The starting design is a nanobody with this sequence: QVQLQESGGGLVQAGGSLRLSCTTSGFDFDDYVMSWFRQAPGEEREFVGAIGRYDENPYYADSVKGRFTISRDNAKNTFYLQMNSLKTEDTAVYYCAAFRWDRLNRELYEYWGQGTQVTVSS

It sits against the strands of a SWIM-type domain-containing protein from Sulfolobaceae: MYPYLIGVSKNTYYFIVESERNPLESYLIRIVYDEKERVINYSCSCKGFAIRGKCKHISIARNKVKFINEKRV

The two are predicted to dock like this:
């Protein structure tokens, strides 16, 4: 499952990720960082996030942000 | 030739409504995630919302939830933003964007419109 970065605005990262079950479905992800690079808010358009307030898509996108930032060093 | 053209922008009083349209051509509209972004003077471009290729559940930034509605009409290759209860902080250039990706190469393809000005006066 691969997160596609579609935008960065200030301290907020936006991704698209495909559904594992159906590659024709996709989910939109938002991750907000503070000035100390800590996550202060996040959301995903998947059903699991709507029900439980968390999902694996968020974890995948957070790891992608870390990878992007490490490559800049 | 790919084209995205926004229309429907203008001047409106706070509390009012506007409807933006994004008319597209030159690509397979049904295959793209469609999104609205906006940019106020001196600010970075801000995500407003998006709607998936086959999912009619739009996704919104917190600042516009409950006031803005995103929809798409695949038969007309047209994407919409209904803006209600407008505030002065909604003043910005609004951009339509289309996103598609290639699973094999892990590449993102993106197209952007030229933008339409929305001005909300008090």

Numbering runs sequentially along each chain, not by an antibody scheme, and residues are the binder's unless marked as the target's. CDR1 touches target Ile16, CDR2 lies over target Leu24 and Leu28, and CDR3 covers target Tyr4, Ile6 and Glu18. The framework also takes part, with Phe47 against target Tyr14.

All structures and effects on binding here are computed, and none has been tested experimentally. Each mutant is made from, and compared with, the best design so far, called the parent.

## Mutant 1

Tyr59 changes to Glu, Phe99 to Tyr and Leu108 to Ile. Tyr59 touches target Leu28, Arg30 and Ser45 and hydrogen-bonds to target Ser43; the other two rest on target Ile6. Would you keep this mutant or drop it?

Prediction: Drop it; modelled binding suffers. No reliable pose emerges, and the loss cannot be assigned to any one change.

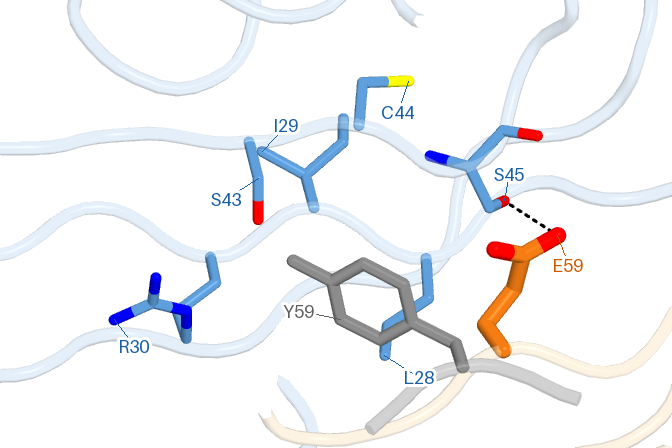
Tyr59 to Glu near target Leu28, Arg30 and Ser43, with the old side chain gray, the new one orange and target residues blue. The close-ups each come from a single predicted structure, whose polar contacts are dashed; the text goes by what most predictions agree on, which may be fewer bonds.

## Mutant 2

Val33, which meets target Ile16 from CDR1, changes to Tyr. What is the expected effect on binding?

Prediction: It is expected to diminish binding greatly. The binder cannot be placed with confidence, perhaps because the ring lacks room among this parent's side chains.

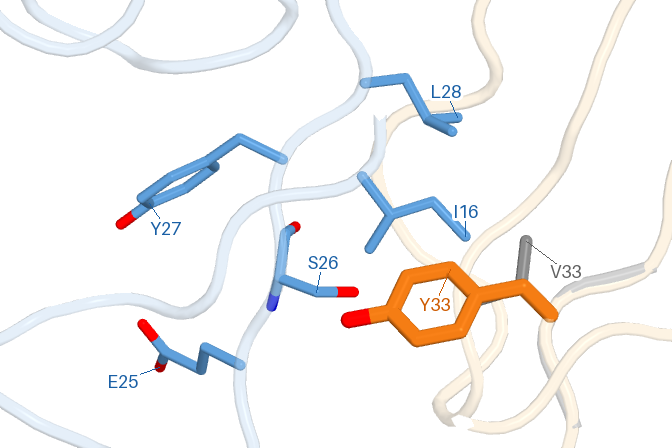
Val33 to Tyr, overlaid on the parent's pose near target Ile16, Ser26 and Leu28.

## Mutant 3

Arg106 in CDR3 lies against target Tyr2. Does the binder bind better with Arg106 to Gly?

Prediction: No, it is predicted to bind far worse, and its pose is uncertain. Glycine has no side chain to offer the target's ring and may also loosen the loop.

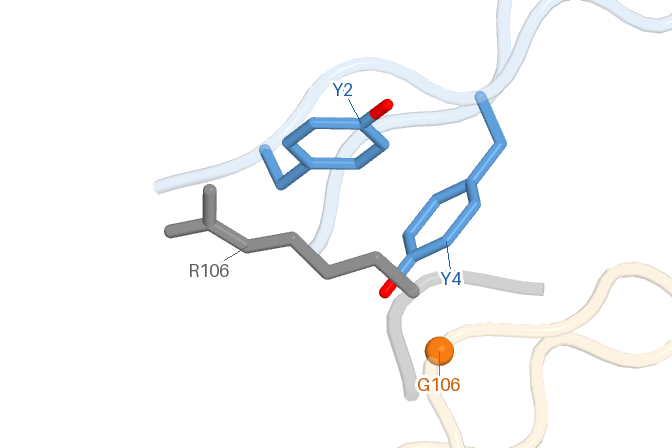
Arg106 to Gly, overlaid on the parent's pose near target Tyr2 and Tyr4.

## Mutant 4

Val33 changes to Tyr, Trp101 to Pro and Asp102 to Ser. Val33 touches target Ile16. In CDR3, Trp101 spans target Tyr4, Ile16, Ser26 and Glu18, hydrogen-bonding to the last, while Asp102 grazes target Tyr4. Is this a stronger binder, a weaker one, or no different?

Prediction: A much stronger binder in the model, and the new parent. Tyr33 rests on target Ile16, Pro101 meets target Tyr4 and Glu18, and Ser102 still only grazes target Tyr4. The binder shifts, bringing Phe37 onto target Gly7, and Glu46 replaces Arg45 in hydrogen-bonding to target Ser9.

Tyr33 alone is harmful, so its context matters. Removing the bulky Trp101 may make room for it, though neither CDR3 change is tested separately.

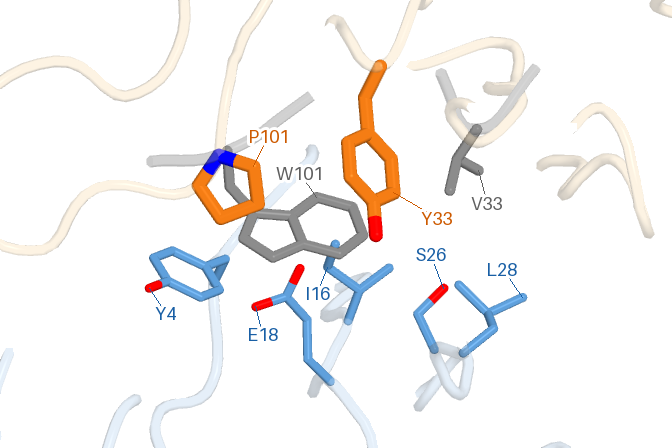
Trp101 to Pro and Val33 to Tyr near target Tyr4, Ile16, Glu18 and Ser26.

## Mutant 5

Glu107 in CDR3 has no lasting contact with the target. Would you keep or drop Glu107 to Arg?

Prediction: Keep it; predicted binding improves, and this becomes the parent. Phe37 and Tyr109 gain contact with target Val73. That packing may outweigh the cost of having Arg106 and Arg107 near the likewise positive target Arg72.

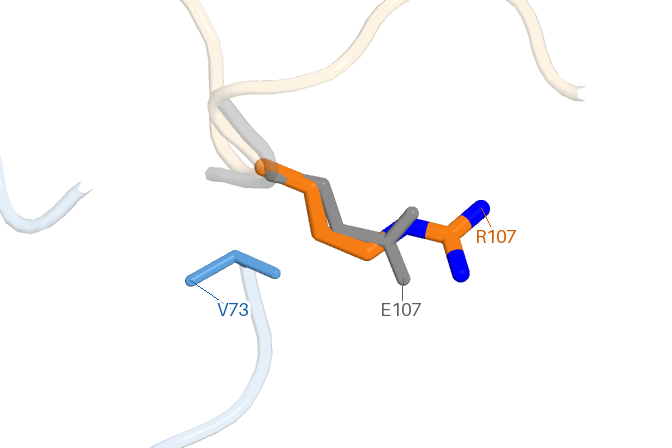
Glu107 to Arg near target Val73.

## Mutant 6

Tyr54 in CDR2 leans on target Leu24. What effect should Tyr54 to Phe have?

Prediction: Essentially none is expected, and the parent stays. Phe keeps the contact, suggesting that the hydroxyl adds little against this nonpolar side chain.

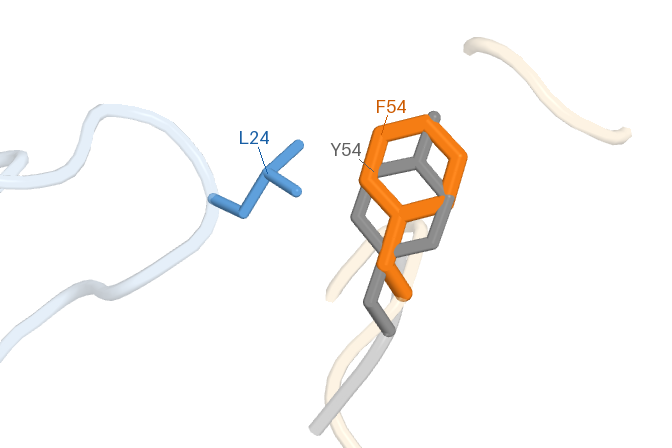
Tyr54 to Phe beside target Leu24.

## Mutant 7

Asp30 in CDR1 has no consistent partner on the target. Is binding better with Asp30 to Ser?

Prediction: No, it is computed to be about the same, so the change is set aside. Ser finds no partner either. Arg106 and Arg107 no longer sit close to target Arg72, without evident benefit.

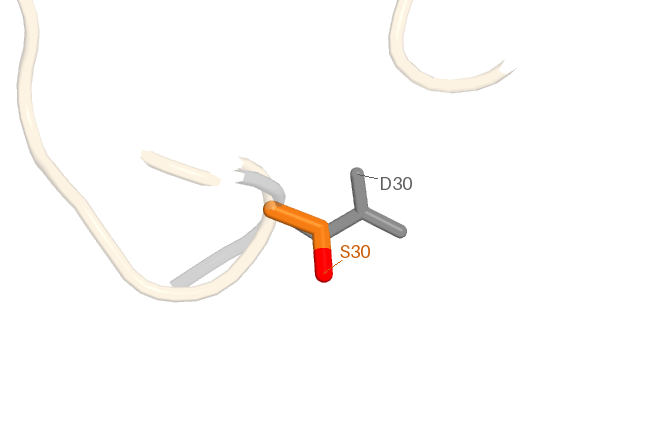
Asp30 to Ser, with no target residue near enough to draw.

## Mutant 8

Phe99 in CDR3 now covers target Ile6 and Ile16. How would you sort Phe99 to Met: stronger, weaker or unchanged?

Prediction: A far weaker binder is predicted, with no dependable pose. Met is also hydrophobic, but its flexible chain probably cannot bridge the isoleucines as a flat, rigid ring does.

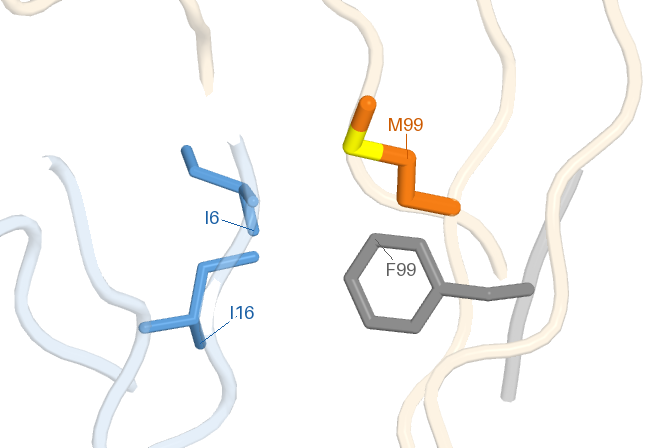
Phe99 to Met beside target Ile6 and Ile16.

## Mutant 9

Phe29 in CDR1 makes no regular contact with the target. Is Phe29 to Leu worth keeping?

Prediction: Drop it; modelled binding suffers badly. Leu also stays off the target, yet the binder moves. Arg106 reaches target Tyr2, but the framework loses contacts with target Gly7, Lys10 and Val73. Phe29 may support the shape of CDR1 from within.

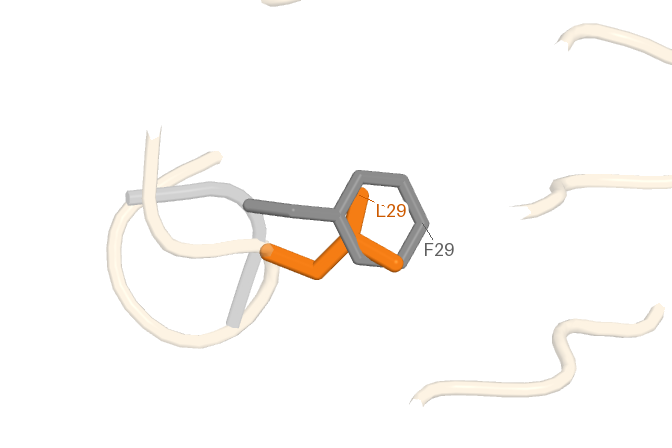
Phe29 to Leu, with no target residue close enough to show.

## Mutant 10

Asp28 changes to Asn, Tyr54 to Phe, Tyr59 to Trp and Asn105 to Arg. In CDR2, Tyr54 touches target Leu24, while Tyr59 touches target Leu28 and hydrogen-bonds to target Ser26. Asp28 in CDR1 and Asn105 in CDR3 lack stable contacts. What effect do you expect?

Prediction: The changes are expected to enhance binding, and all four pass into the new parent. Trp59 spreads over target Ile16, Ser26 and Leu28, and Asp62 gains a hydrogen bond to target Tyr14. Phe54 retains its contact, while Asn28 and Arg105 remain unengaged. The broader ring on a largely nonpolar patch is a plausible cause, but it is not isolated.

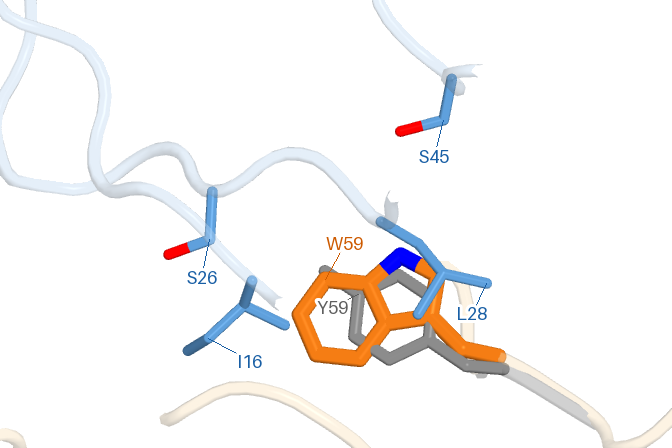
Tyr59 to Trp near target Ile16, Ser26, Leu28 and Ser45.

## Mutant 11

Tyr33 lies on target Ile16 and Ser26, hydrogen-bonding to the serine. Does Tyr33 to Pro give better binding?

Prediction: No, far worse in the model. Pro reaches only target Ile16, the pose moves, and Phe37 leaves target Gly7 and Val73. Losing the ring and hydroxyl probably matters, and proline may also strain the backbone.

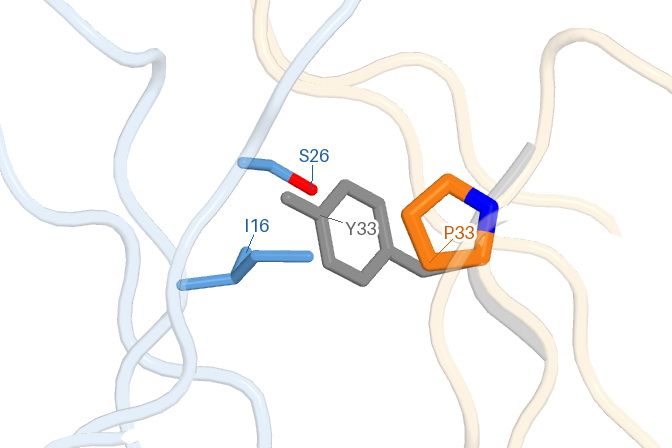
Tyr33 to Pro near target Ile16 and Ser26.

## Mutant 12

Phe54 changes to Trp, Glu56 to Ser, Trp59 to Ile and Leu108 to Met. In the parent, Phe54 meets target Leu24, and Glu56 hydrogen-bonds to the backbone of target Ser26. Trp59 covers target Ile16, Ser26 and Leu28, and Leu108 touches target Tyr4 and Ile6. Stronger, weaker or unchanged?

Prediction: Weaker, as modelled. Trp54 only brushes target Leu24, and Ser56 loses the hydrogen bond. Ile59 meets target Tyr14 and Leu28, while Met108 trades target Ile6 for target Val73. Poorer coverage of the target's isoleucines may contribute, though the changes cannot be separated.

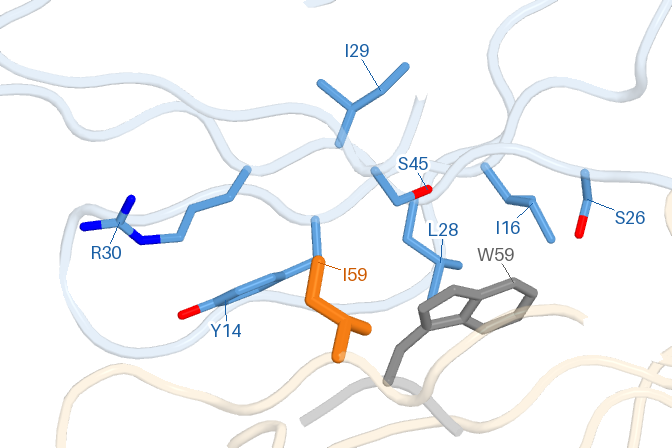
Trp59 to Ile near target Tyr14, Ile16, Ser26 and Leu28.

## Mutant 13

Tyr33 changes to Thr, Glu56 to Asp, Leu108 to Ile and Tyr109 to Trp. Tyr33 and Glu56 hydrogen-bond to target Ser26, and Leu108 touches target Tyr4 and Ile6. Tyr109 in CDR3 rests on target Ile6 and Val73, hydrogen-bonding to the isoleucine's backbone. Keep or drop?

Prediction: Drop it; predicted binding falls sharply. In a shifted pose, Thr33 touches only target Ile16 and Ile108 only target Tyr4, while Asp56 and Trp109 disengage. The lost hydrogen bonds and packing probably add up.

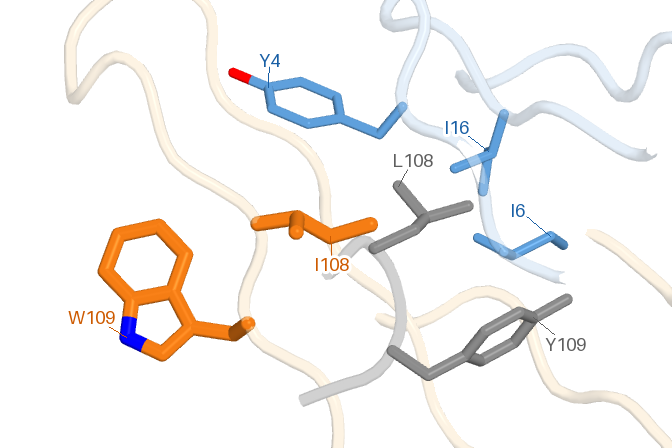
Leu108 to Ile and Tyr109 to Trp near target Tyr4, Ile6 and Ile16.

## Mutant 14

Tyr33 changes to His, Glu56 to Asp, Trp59 to Tyr and Tyr109 to Leu. The first three cluster around target Ser26, while Tyr109 holds target Ile6 and Val73. What should happen to binding?

Prediction: It is expected to diminish greatly. As the binder shifts, His33 keeps the hydrogen bond to target Ser26, and Tyr59 bonds to the backbone of target Leu28, Cys44 and Ser45. Asp56 and Leu109 lose contact, however. Mutant 13 disengages at the same positions, suggesting that Glu56's reach or Tyr109's ring and hydroxyl help anchor the pose.

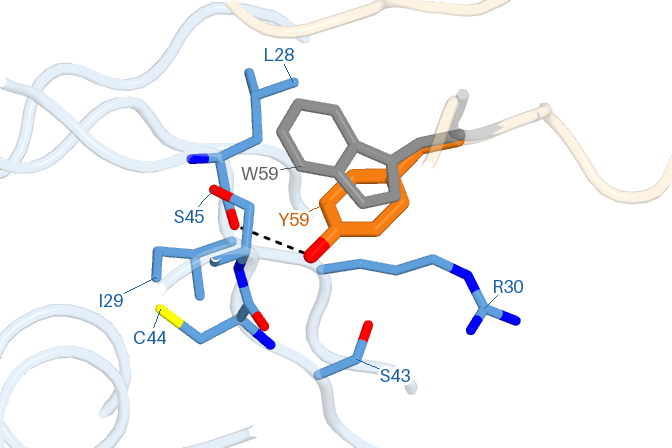
Trp59 to Tyr near target Leu28, Arg30, Cys44 and Ser45.

## Mutant 15

Arg103 in CDR3 lies across target Tyr2 and Tyr4. Does Arg103 to Phe improve binding?

Prediction: No, modelled binding is about the same, and the parent stays. Phe touches only target Tyr2, while Arg107 gains a salt bridge to target Glu70. The gains and losses may cancel.

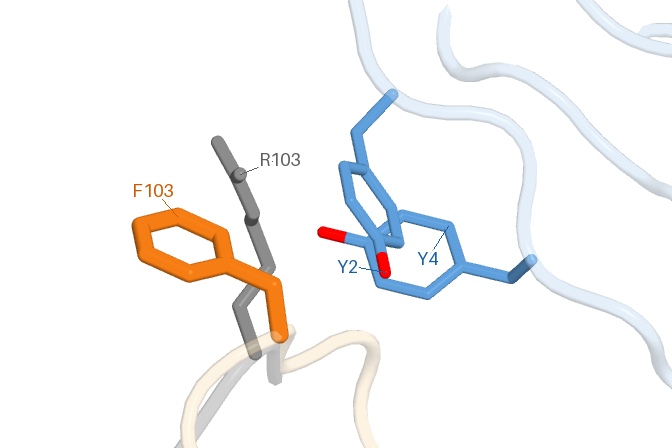
Arg103 to Phe beside target Tyr2 and Tyr4.

## Mutant 16

Arg53 in CDR2 forms a salt bridge with target Glu18 and a hydrogen bond to the backbone of target Pro23. Where does Arg53 to Asn belong: stronger, weaker or unchanged?

Prediction: Roughly unchanged in the model, so the parent stands. Asn loses both interactions. They may be worth little because water competes for such polar groups.

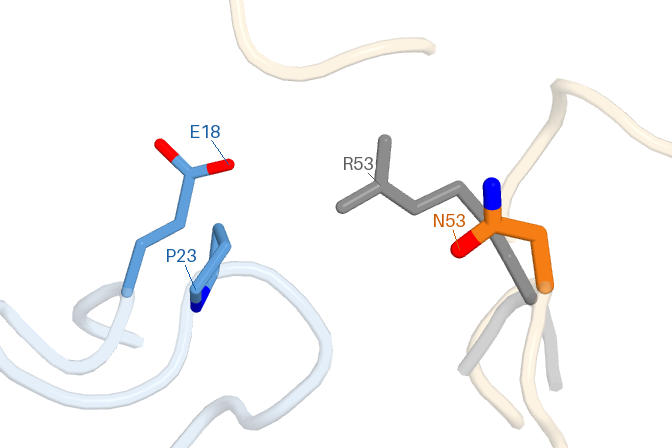
Arg53 to Asn near target Glu18 and Pro23.

## Mutant 17

Pro101 rests against target Tyr4 and Glu18. Would you keep or drop Pro101 to Ile?

Prediction: Either way; predicted binding hardly shifts, and Pro is retained. Ile keeps those contacts and adds target Ile16, while Arg53 loses its salt bridge. Either modest nonpolar side chain seems to fit.

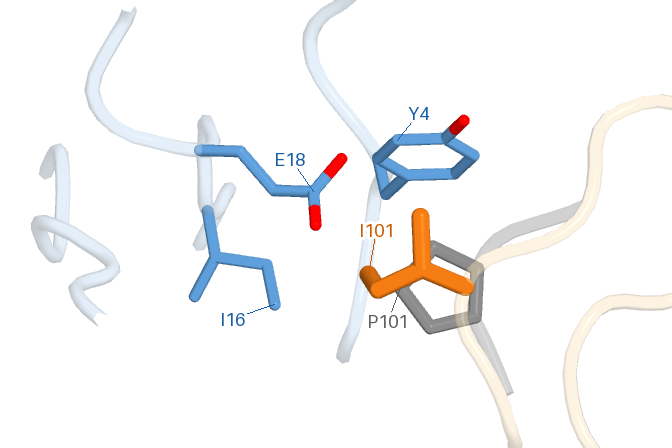
Pro101 to Ile near target Tyr4, Ile16 and Glu18.

## The best design and its lessons

Mutant 10 is the best overall, predicted to bind far better than the start: QVQLQESGGGLVQAGGSLRLSCTTSGFNFDDYYMSWFRQAPGEEREFVGAIGRFDENPWYADSVKGRFTISRDNAKNTFYLQMNSLKTEDTAVYYCAAFRPSRLRRRLYEYWGQGTQVTVSS

It carries Asp28 to Asn, Val33 to Tyr, Tyr54 to Phe, Tyr59 to Trp, Trp101 to Pro, Asp102 to Ser, Asn105 to Arg and Glu107 to Arg.

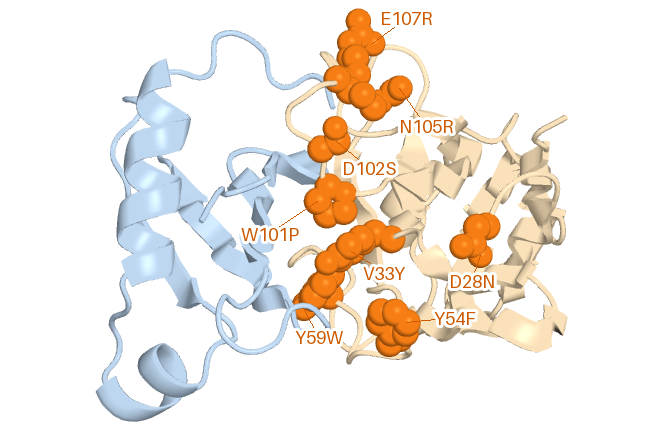
The final complex, with the target pale blue, the binder pale orange and side chains that differ from the start as orange spheres.

The predictions favor aromatic side chains over the target's nonpolar strand residues: Phe99 across target Ile6 and Ile16, and Tyr33 on target Ile16 with a hydrogen bond to target Ser26. Tyr33 is favored alongside Pro or Ile at 101 and Ser at 102. Evidence from grouped changes also supports Trp59 over target Leu28, Leu108 and Tyr109 on target Ile6, and Glu56 reaching the target's backbone. Framework residues Phe37, Glu46, Phe47 and Asp62 extend the interface, and Arg is preferred to Glu at 107.

Positions 30, 53, 54 and 103 tolerate the single changes tried. The predictions disfavor putting Tyr33 into the original Trp101 and Asp102 setting, replacing the rings at 33 and 99 with Pro and Met respectively, cutting Arg106 to Gly, and shrinking Phe29 to Leu, even though that residue lies outside the interface.